The target is an HTH luxR-type domain-containing protein from Actinomycetes, and the sequence used here may be a single domain of it. The binder, an antibody Fv, sits on a mostly helical, arginine-rich site that extends into neighbouring loops.

Target sequence: MTATNSPASRQRPASGWHSLTRAELRVARLVATGLTNRAVAERLVVSPHTVDTHLRRVYAKLSVHSRVQLVRHALQHETAED

Starting design: VH: QVQLQQSGPRLVRPSQTLSLTCAISGDSISNDAFSWNWIRQSPSRGLEWLGYTDYIGRWFNDYAVSVKSRITVNPDTSRNQFTLQLNSVTPEDTALYYCARDSLSIPIEYWGQGTLVTVSS VL: QSALTQPASVSGSPGQSITISCTGTSSDVEYIKYVSWYQQHPDKAPKVLLYYVSKRPSGVSSRFSGSKSGNTASLTISGLQAEDQADYHCSSAGPGHIDVFGGGTKLTVL

Structure prediction before any mutation:
Amino acid sequence: MTATNSPASRQRPASGWHSLTRAELRVARLVATGLTNRAVAERLVVSPHTVDTHLRRVYAKLSVHSRVQLVRHALQHETAED
Amino acid sequence: QVQLQQSGPRLVRPSQTLSLTCAISGDSISNDAFSWNWIRQSPSRGLEWLGYTDYIGRWFNDYAVSVKSRITVNPDTSRNQFTLQLNSVTPEDTALYYCARDSLSIPIEYWGQGTLVTVSS
Amino acid sequence: QSALTQPASVSGSPGQSITISCTGTSSDVEYIKYVSWYQQHPDKAPKVLLYYVSKRPSGVSSRFSGSKSGNTASLTISGLQAEDQADYHCSSAGPGHIDVFGGGTKLTVL
């Protein structure tokens, strides 16, 4: 039994999957399905520049430098939750 | 034009499950441009986002930490609707409940009409 | 308590400009990067006025403008009109893939 049953830490993590915003998460998930940035922009009904901006922030927050690394990171976090 | 029509009971007893439905017309629940959300409003807490479901190759959910252990949001593609289930309610769950469509372009542009749910013995 | 702090009420006279603030936590500037603003009249659902700090949806008057500075986003209403009397809510992305709303501000037009 633990004294730390308080529900809500409202502290934002500095990095990692749970530091992504909902917008960044949606972009990251679509990229992980294999879509190009242009196809992601079409699906989300935003400009390709908007997708690029969010994706740059995703890369920084996940400390990844390639699409392959991003896909691996997404699979680790979302497959494990299954 | 997109419309969200809510239904469900307005009185729920403590410890029971609150269940609401949001029927979508003018759009598809599986359109991956959008996410389908539940938001509630009370005098003491104001607007409070509860959770969502969306379809990005498969169905995803995320829930507010304050309700995560008690909430489920489920899509129903055959009826083009989504539901809120909130288990083990207390009077603190009394609120005006809204469903809403969100997107990256214009956030939370379409709202349901609202359902005032009272949790009382 | 919300991580986004708004004043409980503000007031102004017709024709004046007023500003409603939305302040994030001092330790987390991400709260104000992509602030949205919603107007809510009594017995109605909220309606989006601004998103991404300062963008206006089609059909929203240019009297509504948004800005940010430091850890505070601001909604400015110029040329105040009687129909502007409403509740105003700010919103942004919180940690853990959630959305957060401010506590709301009641605007009274005198």

Heavy- and light-chain residues carry the prefixes H: and L:, and target residues have none. Numbering runs sequentially along each chain and follows no antibody scheme. All structures and mutation effects here come from computation, with the effects judged by interface scores and nothing measured in the lab.

At the start, the heavy chain faces R22, R26, R29 and R43, while the light chain meets R12, the stretch from W17 to T21, and R57 and K61. Each round mutates the current lead, meaning the best design so far, and is compared with it.

## Round 1: H:S35K

H:S35K scores far below the starting design. The serine, in CDR-H1, hydrogen-bonds to R22, whereas the lysine variant cannot be placed reliably on the target. A long, positive side chain probably both crowds and repels that arginine. The serine stays.

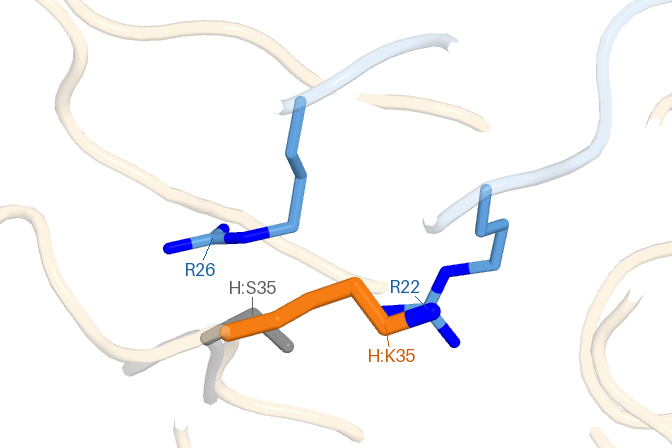
H:S35K laid onto the earlier design's pose, with the old side chain in gray, the new one in orange and target residues R22 and R26 in blue. Throughout, dashed lines are the polar contacts of just the one model drawn; some don't hold up in repeat predictions, and the text doesn't count them.

## Round 2: H:L104N

With H:L104N, predicted affinity is essentially unchanged. This CDR-H3 leucine rests against A23, R26 and L44. Asparagine keeps those contacts and adds hydrogen bonds to R26 and the backbone of A23.

R26 also changes partners, gaining H:S35 and H:D102 while losing its bonds to H:D32 and H:D54, and H:R58 picks up the backbone of E78. The gains and losses appear to cancel, and the mutation is not kept.

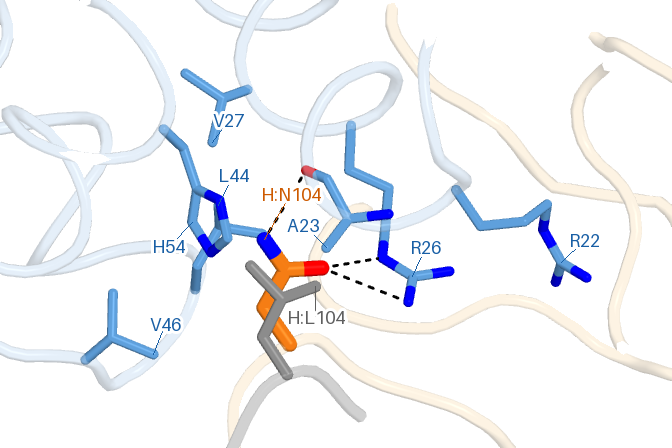
H:L104N among target residues including A23, R26 and L44.

## Round 3: L:G96Q

L:G96Q scores about level with the current lead. The CDR-L3 glycine only grazes H18, and glutamine forms a backbone-to-backbone hydrogen bond with it. That bond makes no use of the new side chain, which may be why glutamine adds so little. The glycine is retained.

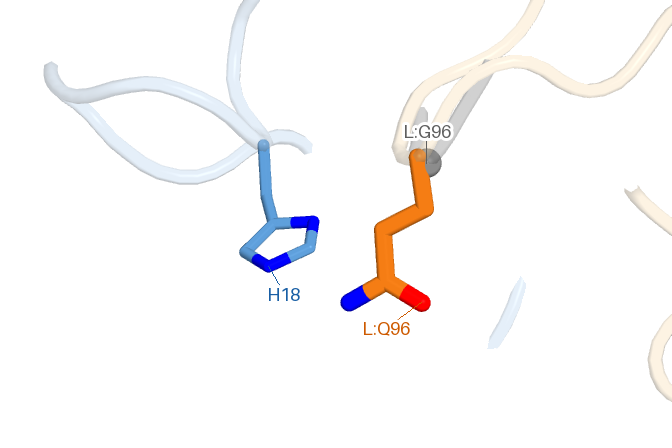
L:G96Q beside target residue H18.

## Round 4: H:S35W

The modelled interaction gets weaker with H:S35W. Tryptophan lies against R22 and R26, and H:D54 gains packing with R26, but the serine's hydrogen bond to R22 is gone. Together with round 1, this suggests that a small polar group suits the position better than a large side chain. The starting design remains the current lead.

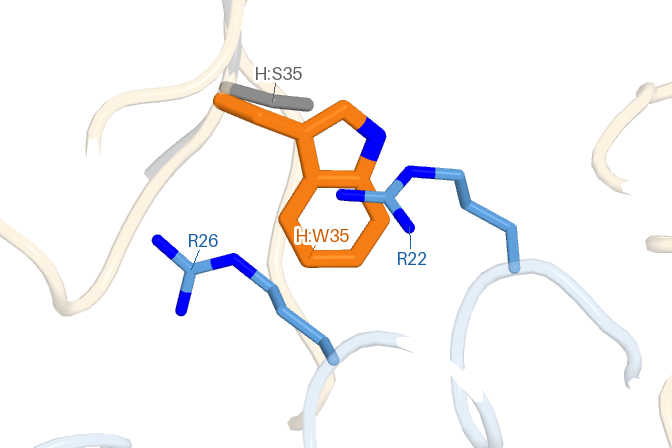
H:S35W with target residues R22 and R26.

## Round 5: L:H97Y

L:H97Y is far inferior by the score and is dropped. The histidine, in CDR-L3, hydrogen-bonds to the backbone of W17 and nestles among H18, L20 and L25. The tyrosine variant has no dependable pose. One plausible reading is that its longer ring cannot fit the same space while reproducing the hydrogen bond.

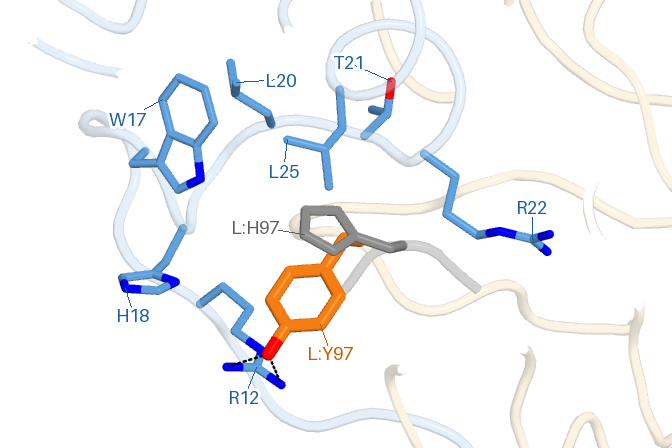
L:H97Y and nearby target residues, including W17, H18, L20 and L25.

## Round 6: L:Y52I and L:I98L

Predicted affinity decreases sharply when L:Y52I and L:I98L are made together. In the current lead, L:Y52 in CDR-L2 just brushes H54, and L:I98 in CDR-L3 hardly reaches R22. The variant's placement is uncertain, and such marginal contacts do not explain the drop. Neither mutation can be singled out, and both are discarded.

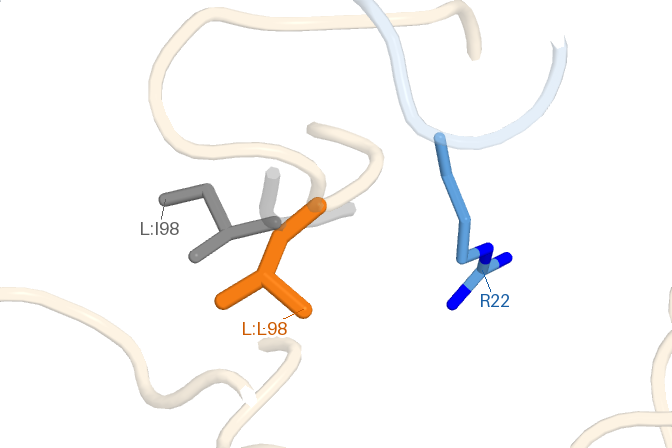
L:I98L next to target residue R22.

## Round 7: H:A33D and H:Y52E

The pair H:A33D and H:Y52E scores far below the current lead. H:A33 in CDR-H1 lightly touches R26, R43, L44 and V45, while H:Y52 in CDR-H2 leans on R22 and hydrogen-bonds to R29. No reliable pose emerges for the variant.

Acids might seem a natural match for these arginines, but glutamate removes an aromatic surface from R22, and aspartate puts a charge near hydrophobic residues. Either change or both could be responsible, and neither is kept.

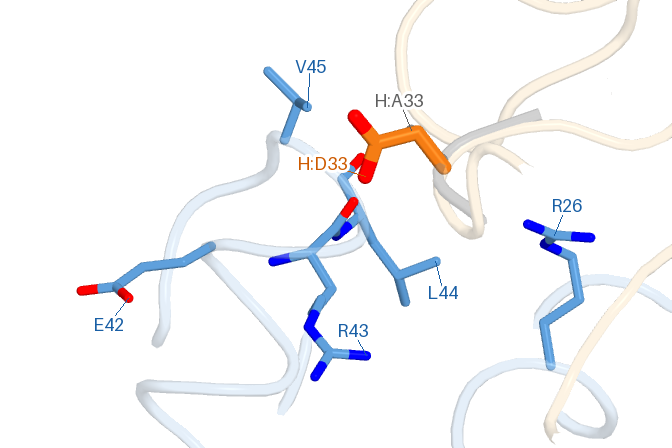
H:A33D laid onto the earlier design's pose, near target residues R26, R43, L44 and V45.

## Round 8: L:E30G

L:E30G weakens the modelled interaction. The CDR-L1 glutamate forms salt bridges with R57 and K61 and lies against R12. The variant's pose is uncertain, but glycine has no side chain to make those bridges and may also loosen the loop. The glutamate stays.

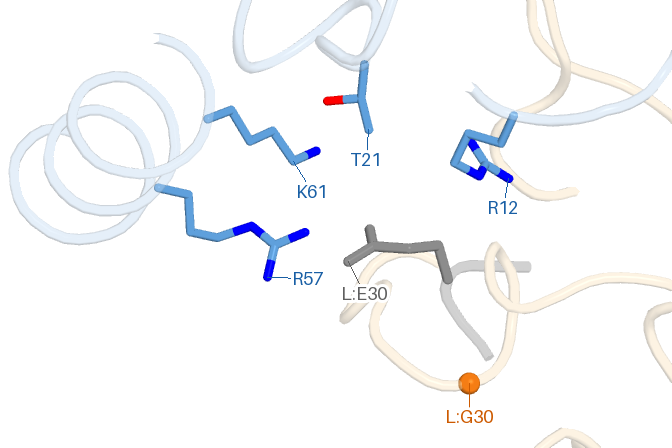
L:E30G laid onto the earlier design's pose, with target residues R12, T21, R57 and K61.

## Round 9: H:F60K

Predicted affinity increases with H:F60K. The CDR-H2 phenylalanine sits against R29 and E78. Lysine runs alongside L25 and R29 and forms a salt bridge with E81, so it seems to preserve packing while reaching an acidic part of this otherwise basic site.

Nearby, H:D54 gains a salt bridge to R29, and H:R58 gains a backbone hydrogen bond with R29 and contact with E78. H:Y52 loses its hydrogen bond to R29, and L:H97 its packing with H18. This variant becomes the current lead.

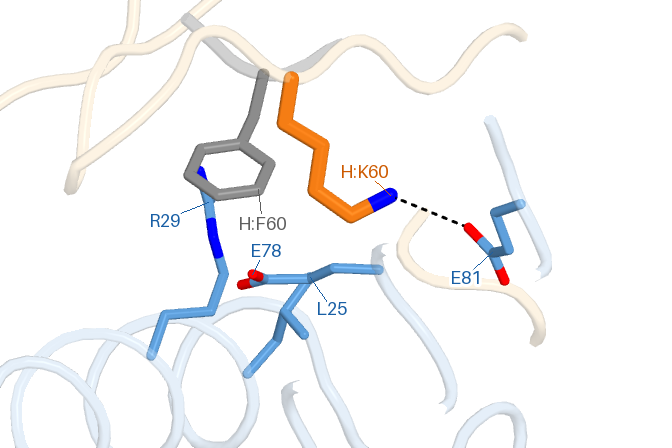
H:F60K with target residues L25, R29, E78 and E81.

## Round 10: H:L104N and L:P95D

Combining H:L104N with L:P95D makes the modelled interaction much weaker. The leucine contacts A23, R26 and L44, and the CDR-L3 proline rests on R12. Their replacements cannot be placed with confidence.

H:L104N alone is neutral in round 2, so suspicion falls on losing the proline, which may hold its loop in shape. However, the background now differs and L:P95D is not tested alone, so a joint effect is possible. Both are dropped.

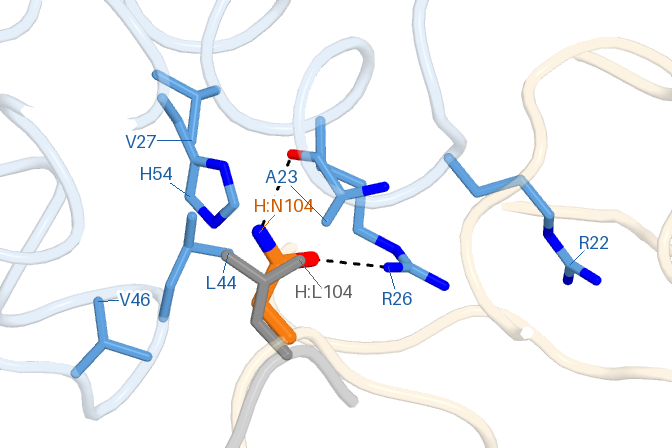
H:L104N with surrounding target residues, including A23, R26 and L44.

## Round 11: L:H97F

L:H97F is inferior by the score. Phenylalanine fits against W17, H18, L20 and L25, and H:R58 gains contact with D82, but the hydrogen bond to the W17 backbone disappears. With tyrosine also faring poorly, the position seems to need histidine's compact ring and well-placed nitrogen. The histidine is retained.

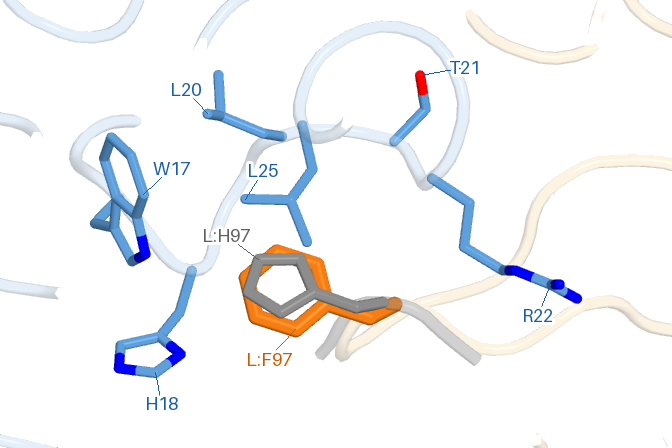
L:H97F among target residues including W17, H18, L20 and L25.

## Round 12: H:D32S

H:D32S scores above the current lead. This CDR-H1 position keeps its backbone hydrogen bond with R26 and trades a salt bridge with R43 for simple packing. In the light chain, L:D28 loses its salt bridge to R12, L:P95 its packing with R12, and L:K33 its packing with the like-charged R57.

These changes are mostly losses and do not readily explain the gain. The mutation is carried forward with H:F60K.

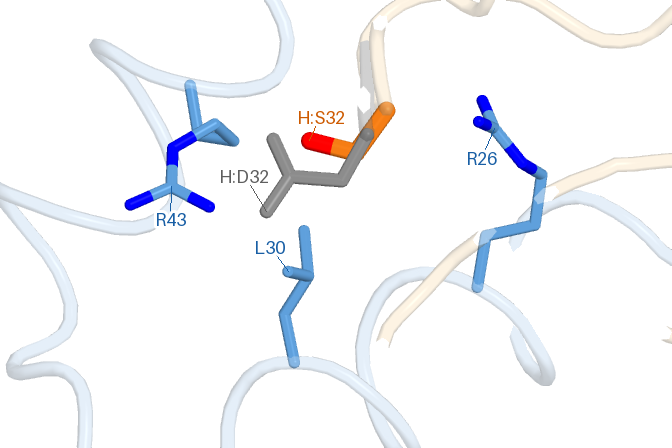
H:D32S beside target residues R26, L30 and R43.

## Round 13: H:D102S and H:S105D

The modelled interaction gets stronger with H:D102S and H:S105D, both in CDR-H3. H:S102 holds R22 through a hydrogen bond in place of the aspartate's salt bridge. H:D105 settles against V46, where the serine only skims V45 and V46.

Between them, H:L104 leaves R26 and gains V27 and V46. Elsewhere, H:F34 loses a backbone hydrogen bond with R26, and L:D28 gains packing with R12. A more hydrophobic seat for the leucine may account for the improvement, though neither mutation can be credited alone. Both join the current lead.

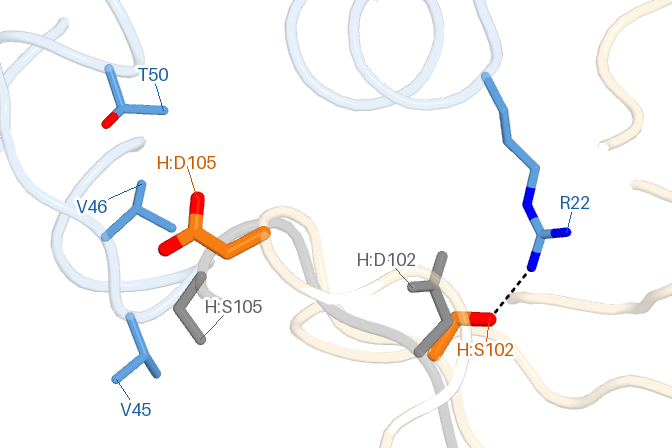
H:D102S and H:S105D with target residues R22, V45, V46 and T50.

## Round 14: H:I56K

H:I56K brings a large decrease in predicted affinity. The CDR-H2 isoleucine lies across R26, R29 and L30, and the lysine variant yields no trustworthy pose. Isoleucine probably suits L30 and the hydrocarbon stems of the arginines, whereas lysine would put a positive charge between them. The mutation is discarded.

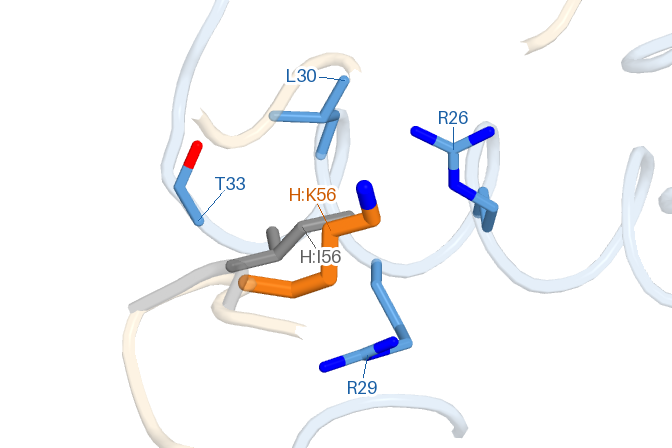
H:I56K laid onto the earlier design's pose, with target residues R26, R29, L30 and T33.

## Round 15: H:L104G

H:L104G scores far below the current lead. The leucine now contacts A23, V27, L44, V46 and H54, while glycine makes only glancing contact with R26, L44 and V46. The light chain shifts too: L:Y31 gains S19 and T21, L:P95 gains P13, and L:E30 loses its packing with R12. The new contacts apparently cannot make up for uncovering the hydrophobic patch, and the leucine stays.

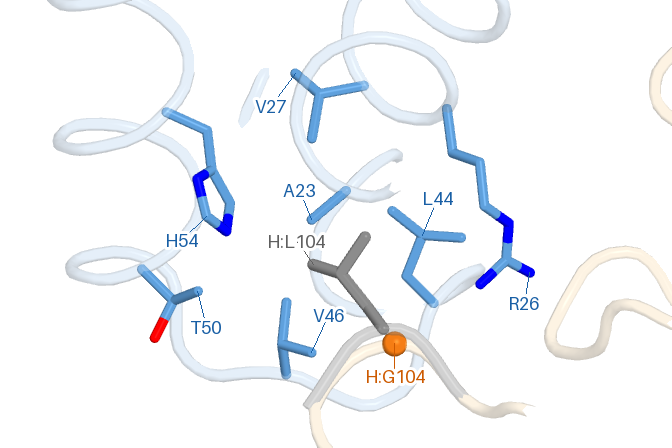
H:L104G facing target residues including A23, V27, L44, V46 and H54.

## The final design

The best design comes from round 13 and carries H:D32S, H:F60K, H:D102S and H:S105D, with the light chain unchanged. It scores far above the starting design, and its interface is predicted with confidence.

Final design: VH: QVQLQQSGPRLVRPSQTLSLTCAISGDSISNSAFSWNWIRQSPSRGLEWLGYTDYIGRWKNDYAVSVKSRITVNPDTSRNQFTLQLNSVTPEDTALYYCARSSLDIPIEYWGQGTLVTVSS VL: QSALTQPASVSGSPGQSITISCTGTSSDVEYIKYVSWYQQHPDKAPKVLLYYVSKRPSGVSSRFSGSKSGNTASLTISGLQAEDQADYHCSSAGPGHIDVFGGGTKLTVL

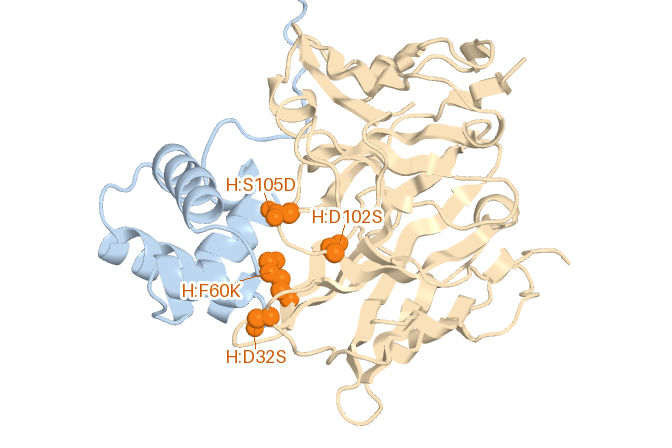
The whole final complex, with the target in pale blue, the binder in pale orange and the side chains that differ from the start as orange spheres.

## What the target wants from a binder

The predictions favor side chains that cover the hydrophobic patches among the arginines: isoleucine at H:56 against R26, R29 and L30, and leucine at H:104 against A23, V27, L44 and V46. Asparagine is tolerated at H:104 in the starting background. Around R22, they favor small hydrogen-bonding residues, H:S35 and H:S102 (the latter tested only with H:D105), alongside H:N37 and the rings of H:W49 and H:Y52. In CDR-L3, they favor histidine at L:97 for the W17 backbone, and probably proline at L:95 beside R12.

Charge is favored where it has a specific partner, as with lysine at H:60 for E81 and glutamate at L:30 for R57 and K61. An acid beside every arginine is unnecessary, since serine scores above aspartate at H:32. The predictions argue against lysine at H:35 or H:56, bulk at H:35, larger aromatic rings at L:97, and glycine at L:30 or H:104.